Student: The target is an FCD domain-containing protein from Actinomycetes: MVGGASLVEAEHIAVELAGLIQAVDRYRQMYRGTGRHDDFSLRSDLLLRSGAGSSLRHRMSECQHSDMTTLPKVPRRGLAHEAADLIRQAIFSGDFPPGAPLREVQLAAALGISRGSVREGLALLEREGLIRGGWHRGTSVIEITARDVEEVYTLRSALDRLAAVTAQAKAGPAQWAELDALVEAMTAELGDAASAPRLLALDIAFHDRIYEAADNDRLNRAWQAVRSQVYLFQTRRVAFGYEHYRERVVDEHRELVALLRGGDREALAHCAEEHVHTARRSLLAHLPPDSSGQKSSTT

The starting minibinder is: GEDEDDEEENEKAKKEAEKSKKAIEALIDAGDFAKARRELFLAFIRFKNATEKQKEFYIKAFDEIEDYLKEKLAKL

Predicted starting complex, target first:
């Protein structure tokens, strides 16, 4: 390790490891001590208290100055987008369940960022339709009901049908190769239930590509209006029925690509619709019956 | 009945905390620090949602992750 590139890489790794240590220590303080999140806004003071030594602190300080001028990469997105990404993943993982309140102060403490950045990140998620806020009301994850699933998925089936047949007419081999690559990525990700979040991300990306290939701005806007809700509903679907999903996801998407590439238009339209209805039926089978205003009866 | 259901839920939480720890350590080893940070945040959220009994499994995992991180840093 003689070159300057090796020294820069080691300093970058040290910064990242120190950042992760700070995050764990922040979480420990929240569950062992008072948990006062307002005290987490400061940066390097934690390293000094940890007793990591003046040597590490000194290198971290020099690395921070070098970070402003020499670090190979820093994400271009702001703290609000990073917060939104993390919260979105928690929503999709089920760690923030439907209807759960999302509290700015607690999120800011957990993320180690300002409440303003969290608020801006939550606004992004609201525009995606994943959460709802109100005037003088707290922010919460959207609810999932059998009625919502029915309405969203019947709409989705019409959109997916139109997107598929439009893409077939407009796109070509490059777009089909992208879809093939996504199906191969799904195949590579097959595994136990821990693979579900990645498989769902690939599933939604596959459909995104079809909508992009359809090249209809109004259609894309309609898809974006329901996309995050569809993803959220699918996470619940696979939480109880992962084995059924895993057994079919690759073949179902491979069939769609085959029809897009050279299939009969009506066969493609039917396949696209049925693909959505299969998902709808699977999801509804795992939701409780509508019991709003009624206690469950023995049946 | 009920005692067996509680033990089953606690065992599931214990396995989830251990899986989270292993996933985070693997991401650190691969140099994927952004995803490691993401998984650490998700584990913390699961801890917050856990019962008091189940929280002990996550606390252990976090302590072990910190030890792992400090060991890796010391070897630099």
């Amino acid at each position: 390790m003689v070159g300057g590139a090796s020294l820069v890489e080691a300093e970058h790794i040290a910064v990242e490891l120190a950042g992760l240590i700070q995050a764990v220590d922040r979480y420990r303080q929240m569950y062992r001590g008072t948990g006062r999140h307002d005290d987490f806004s400061l940066r390097s003071d934690l390293l000094l208290r940890s007793g990591a030594g003046s040597s590490l602190r000194h290198r971290m300080s020099e690395c921070q100055h070098s970070d402003m001028t020499t670090l190979p990469k820093v994400p271009r997105r702001g703290l609000a987008h990073e917060a939104a990404d993390l919260i979105r993943q928690a929503i999709f993982s089920g760690d923030f369940p439907p209807g759960a309140p999302l509290r700015e102060v607690q999120l800011a403490a957990a993320l180690g960022i300002s409440r303003g950045s969290v608020r801006e990140g939550l606004a992004l998620l609201e525009r995606e339709g994943l959460i709802r806020g109100g005037w003088h009301r707290g922010t919460s994850v959207i609810e999932i009901t059998a009625r919502d699933v029915e309405e969203v998925y019947t709409l989705r089936s019409a959109l997916d049908r139109l997107a598929a047949v439009t893409a077939q007419a407009k796109a070509g081999p490059a777009q089909w190769a992208e879809l093939d690559a996504l199906v191969e990525a799904m195949t590579a990700e097959l595994g136990d239930a821990a693979s579900a979040p990645r498989l769902l991300a690939l599933d939604i990306a596959f459909h995104d590509r079809i909508y992009e290939a359809a090249d209809n701005d109004r259609l894309n806007r309609a898809w974006q209006a329901v996309r995050s809700q569809v993803y959220l509903f699918q996470t619940r679907r696979v939480a109880f029925g992962y084995e059924h999903y895993r057994e079919r996801v690759v073949d179902e998407h491979r069939e769609l690509v085959a029809l897009l590439r050279g299939g009969d238009r009506e066969a493609l339209a039917h396949c696209a619709e049925e693909h959505v209805h299969t998902a709808r039926r699977s999801l509804l089978a795992h939701l409780p019956p509508d019991s709003s205003g009624q206690k469950s009866s023995t049946t | 009945g009920e005692d067996e259901d509680d033990e089953e839920e606690n065992e599931k939480a214990k396995k989830e905390a251990e899986k989270s720890k292993k996933a985070i350590e693997a991401l650190i080893d691969a140099g994927d620090f952004a995803k490691a940070r993401r998984e650490l945040f998700l584990a913390f959220i699961r801890f917050k949602n856990a019962t008091e009994k189940q929280k002990e499994f996550y606390i252990k995992a976090f302590d072990e992750i910190e030890d792992y991180l400090k060991e890796k840093l010391a070897k630099l």

Tutor: All structures and effects of mutations here are inferred from computer predictions, not measured.

Student: Is L69N+K70G deleterious to binding?

Tutor: Yes, severely so in the prediction. In the starting design, our reference, these helix 3 residues cover target I21, and L69 also meets target L20. The variant has no reliable binding position. Asparagine probably suits that greasy patch poorly, and glycine may loosen the helix.

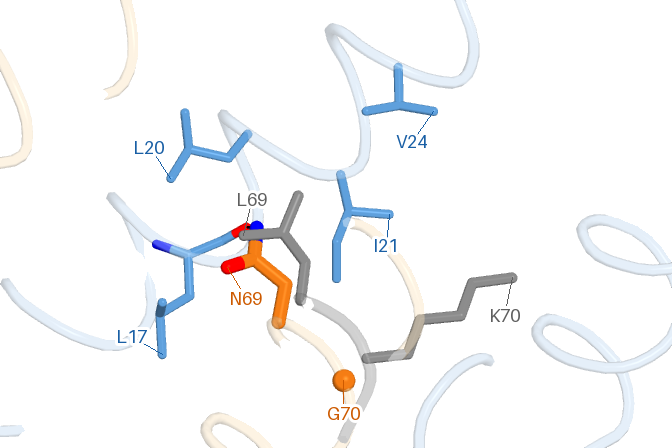
L69N+K70G near target L20 and I21, with old side chains gray, new ones orange and target residues blue. In every panel, a dashed line is a polar contact in that particular model; the description keeps to bonds found in a majority of the models.

Student: With L42F+F44L, would binding suffer?

Tutor: No, it is predicted to hold roughly steady. The binder shifts, and its helix 2 residue 42 trades target Q89 and A90 for F96, Q106, L107 and A110. The smaller L44 keeps target Y27 and M30 but loses A110. Gains and losses may cancel, and the reference stays.

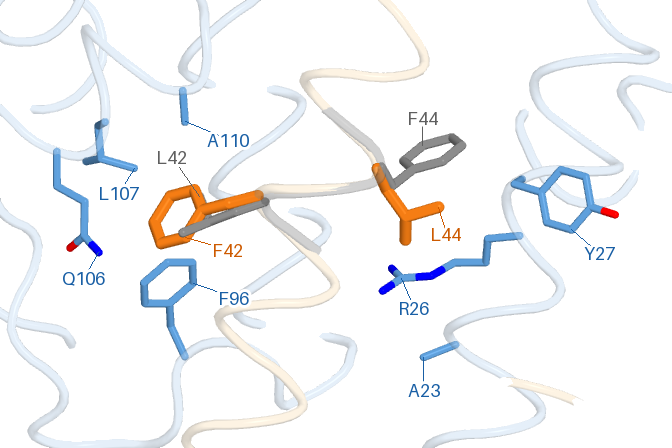
L42F+F44L near target Y27, F96 and L107, with the old binder overlaid on the new pose.

Student: Is K48Q+E66A worth synthesizing for tighter binding?

Tutor: Likely yes; predicted binding improves, and it becomes the reference. Residue 48 loses its hydrogen bond to target Q106, and residue 66 exchanges a salt bridge with target R28 for simple contact. Those losses don't explain the gain, but binder F62 now rests against target Y27 and R28, perhaps given room by the alanine.

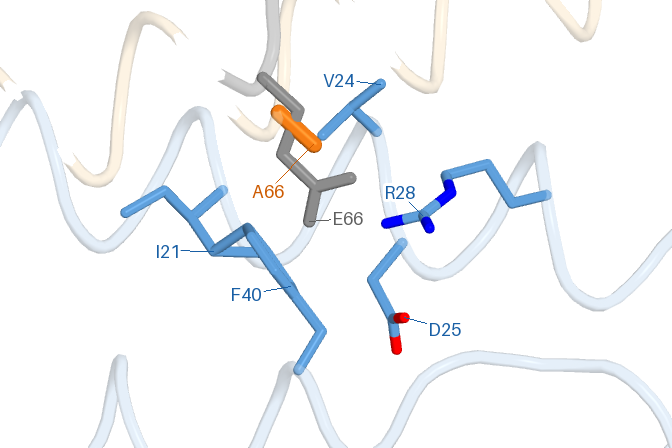
E66A near target V24, D25 and R28.

Student: Does I59D+K72I gain or lose affinity against that reference?

Tutor: It loses a great deal of predicted affinity. On helix 3, D59 still touches target Y31 and adds a salt bridge to R32, while I72 sits more firmly against target L17. The contacts don't account for the drop, though aspartate may be a poor cover for an aromatic ring.

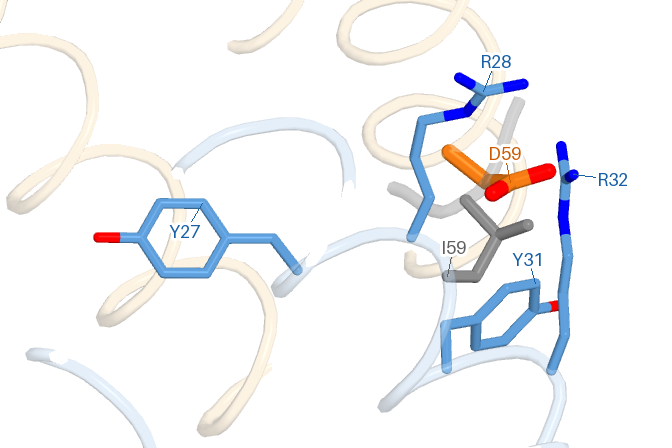
I59D near target Y31 and R32.

Student: Is F47M better, worse or the same?

Tutor: Better in the prediction, so it is carried forward. F47 lay against target Y31, whereas methionine only grazes Y27 and Y31. Elsewhere on helix 2, A36 reaches target L20, and R37 meets target A23 and hydrogen bonds to Y27. A slimmer, flexible side chain may let the helix settle.

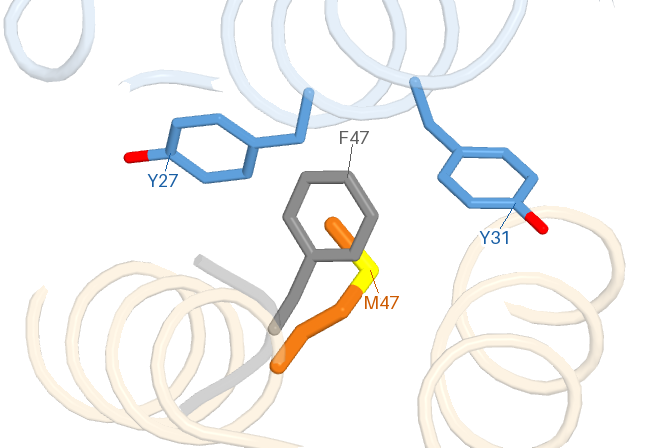
F47M near target Y27 and Y31.

Student: Is L42F+F44W+I45V deleterious?

Tutor: No, it is predicted to be advantageous and becomes the reference. F42 extends from target A90 to L86 and Q89. W44 keeps target Y27, M30 and A110 and adds Q106, while V45 retains target D95 and F96. Binder R37 also gains a salt bridge to target D45. Larger rings plausibly fill this surface better, but no single mutation can take the credit.

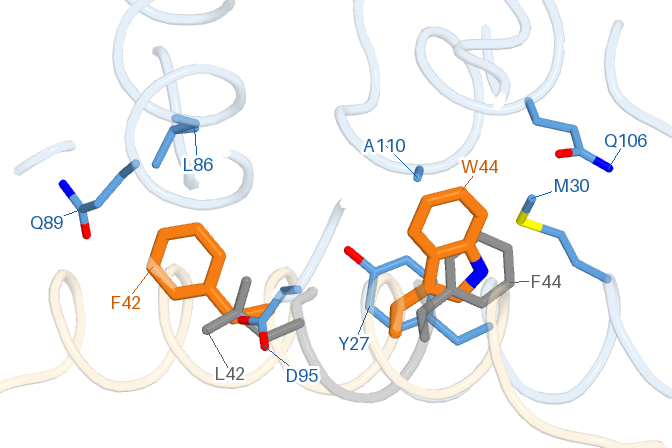
F44W+L42F near target Y27, M30, L86 and Q106.

Student: Would binding suffer with F33Y+L40Q?

Tutor: Yes, predicted binding suffers badly. On helix 2, F33 covered target I13, E16 and L20, and L40 covered target A23, V24 and Y27. The binder shifts, taking Y33 to target V24, D25 and R28, and Q40 to target A14 and L17. Added polarity probably disfavors the original, largely hydrophobic seat.

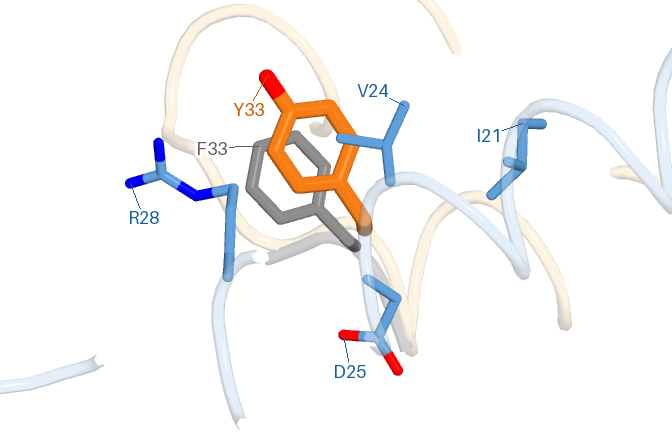
F33Y near target V24, D25 and R28, with the old binder overlaid on the new pose.

Student: Is W44Y+L69A worth making?

Tutor: No, it is predicted to bind far worse. Residue 44 loses target Q106, residue 69 loses target L20, and binder R37 no longer hydrogen bonds to target Y27. Both side chains shrink, so either could leave a gap.

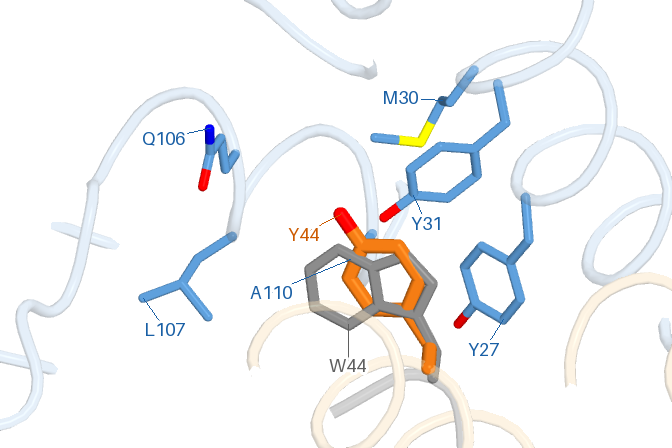
W44Y near target Y27, M30 and Q106.

Student: Does R37E+F42R+L76F gain or lose affinity?

Tutor: Neither; predicted affinity is about conserved, so the reference stays. Residue 37 gives up its bonds to target Y27, D45 and the A110 backbone, but pairs with R57. R42 loses target L86 and Q89 but bonds to S93 and D95. At the binder's tip, F76 keeps target I13 and trades A14 for A10 and L17. New partners seem to compensate for old ones.

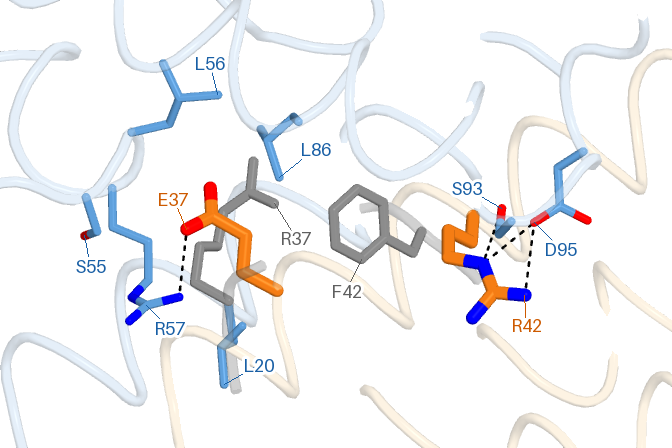
R37E+F42R near target R57, S93 and D95.

Student: How does F33Y+F41I+D63Q compare?

Tutor: Much worse, with no dependable complex predicted. Binder F41 nestled among target L86, L107, A110 and L111, a hollow that branched isoleucine may fill poorly. But Q63 also removes the charge that paired with target R28 and R32, and Y33 adds a hydroxyl by a greasy patch, so blame is uncertain.

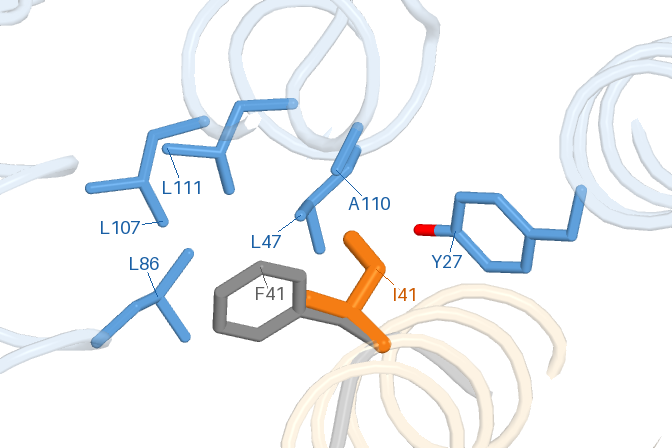
F41I near target L86, L107 and L111, with the variant overlaid on the earlier pose.

Student: Is L40K+F41M deleterious?

Tutor: Yes, strongly; the prediction finds no convincing placement. Lysine brings a charge where leucine met target A23, V24 and Y27, and methionine removes the ring beside target L86 and L111. Burying an unpaired charge is costly, though either change could be responsible.

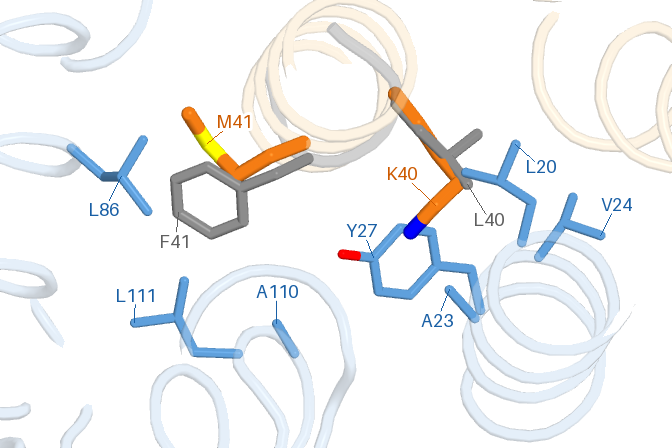
L40K+F41M near target V24, Y27 and L111, with the variant overlaid on the earlier pose.

Student: With R37Y+N49M+F62R, would binding suffer?

Tutor: Yes, it is expected to weaken. Y37 still touches target L20 and A23 but loses arginine's polar bonds. M49 trades a hydrogen bond to the target D95 backbone for contact with F96. R62 loses target Y27 and puts a positive charge beside R28. Lost bonds and repulsion may both contribute.

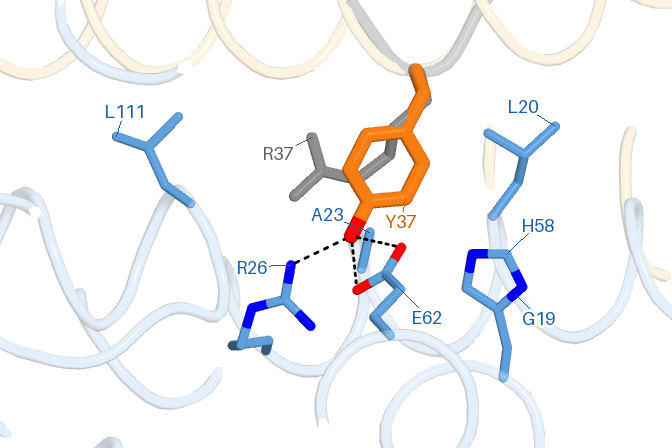
R37Y near target L20, A23 and R26.

Student: Is E52D+K70Y worth synthesizing?

Tutor: Probably not; predicted binding looks about unchanged, and the reference stays. Residue 52 only brushes target Y31 either way. Y70 keeps target I21, hydrogen bonds to D25 and removes a positive charge near R28. Any benefit may be offset as binder F33 loses target L20 and binder R37 loses target D45.

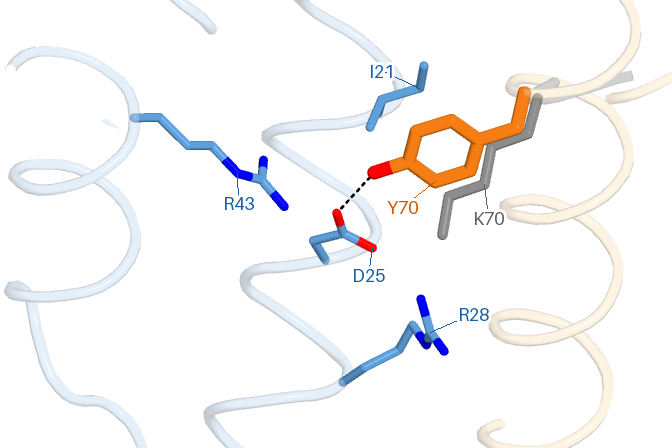
K70Y near target I21, D25 and R28.

Student: Does F42V+E52R+L69I gain or lose affinity?

Tutor: It loses predicted affinity. V42 leaves target L86 and Q89 and hardly reaches A90, while residue 52 stays peripheral. I69 keeps target L20 and I21 and adds L17. Valine may offer neither phenylalanine's surface nor arginine's bonds, though isoleucine's shape could also matter.

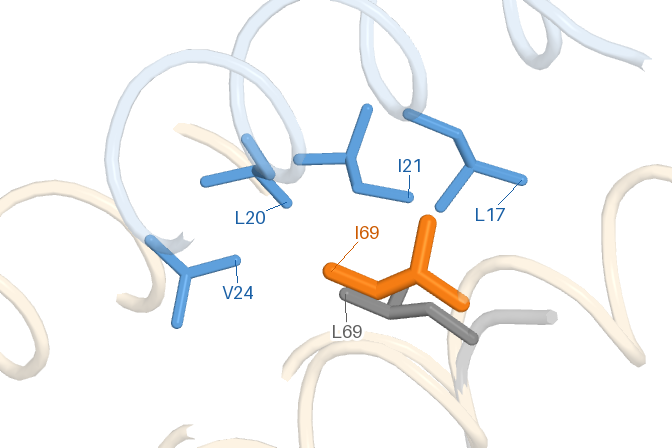
L69I near target L17, L20 and I21.

Student: Is F41L+K55E+F62Y better, worse or the same?

Tutor: Far worse in the prediction. L41 holds target L86 and L111 but loses L107 and A110. On helix 3, residue 55 keeps target Y31, and residue 62 keeps target V24, Y27 and R28. An underfilled hollow at 41 is a plausible cause, though not an isolated one.

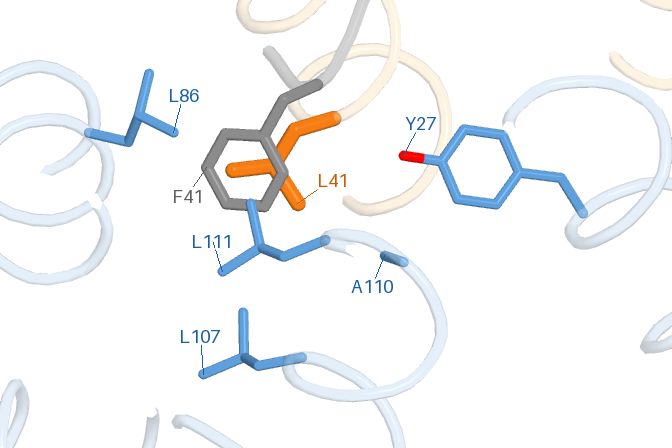
F41L near target L86, L107, A110 and L111.

Student: Is L69E+K70T+L76E deleterious?

Tutor: Yes, heavily, by prediction. The binder shifts, T70 leaves target I21, and E76 lets go of target I13 and A14. E69 stays against target L20 and I21, which probably suit a carboxylate much less than leucine.

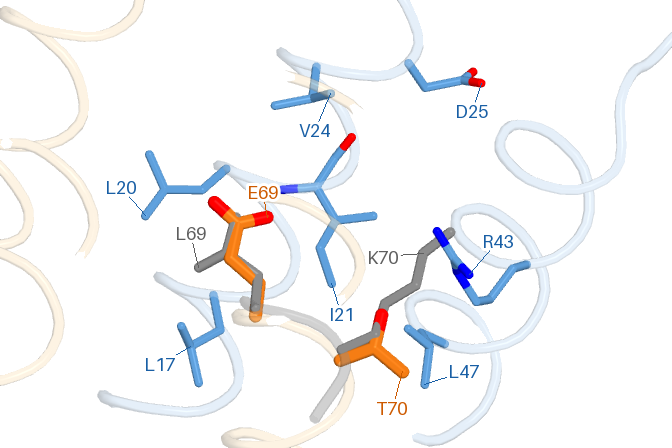
L69E+K70T near target L20, I21 and R43.

Student: Would binding suffer with W44R+V45L+L69I?

Tutor: Yes, predicted binding falls sharply. Of tryptophan's partners, R44 retains only target Y27. The binder shifts, moving residue 45 from target D95 and F96 to L86, A110 and L111, while I69 again adds target L17. Losing the broad ring may unseat helix 2.

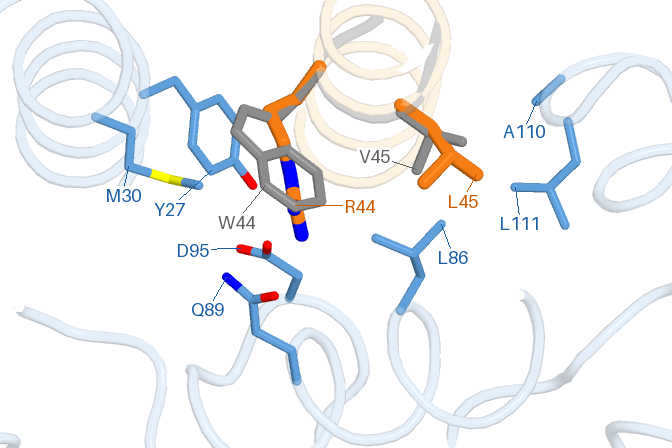
W44R+V45L near target Y27, M30 and L111, with the old binder overlaid on the new pose.

Student: Which design comes out best overall?

Tutor: The one carrying L42F+F44W+I45V+F47M+K48Q+E66A, with a confidently modelled interface and far better predicted binding than the start: GEDEDDEEENEKAKKEAEKSKKAIEALIDAGDFAKARRELFFAWVRMQNATEKQKEFYIKAFDEIADYLKEKLAKL

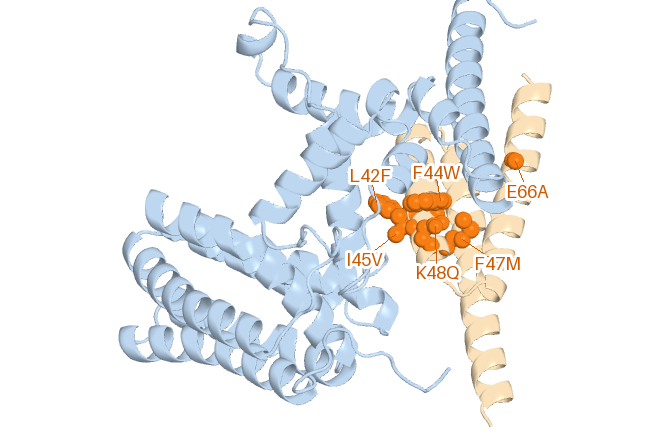
The final complex, with the target pale blue, the binder pale orange and side chains that differ from the start as orange spheres.

Student: What does this target want from a binder?

Tutor: The predictions favor a hydrophobic core on binder helix 2: F33 by target I13 and L20, L40 by target V24 and Y27, F41 among target L86, L107 and L111, and W44 across target Y27, M30 and Q106. On helix 3, they favor nonpolar I59 and F62 against target Y31 and Y27, and L69 against target L20 and I21.

Around that core, binder R37 pairs with target D45, and binder D63 with target R28 and R32. Positions 37 and 42 can accept different chemistry when new partners are found, and 52 and 70 show some tolerance. Methionine is preferred to phenylalanine at 47.

Most mutations come in groups, so individual preferences remain tentative. Still, the predictions argue against shrinking F41 or L69, putting polar or charged groups on the hydrophobic patches, and adding a salt bridge at the expense of a well-fitted nonpolar side chain like I59.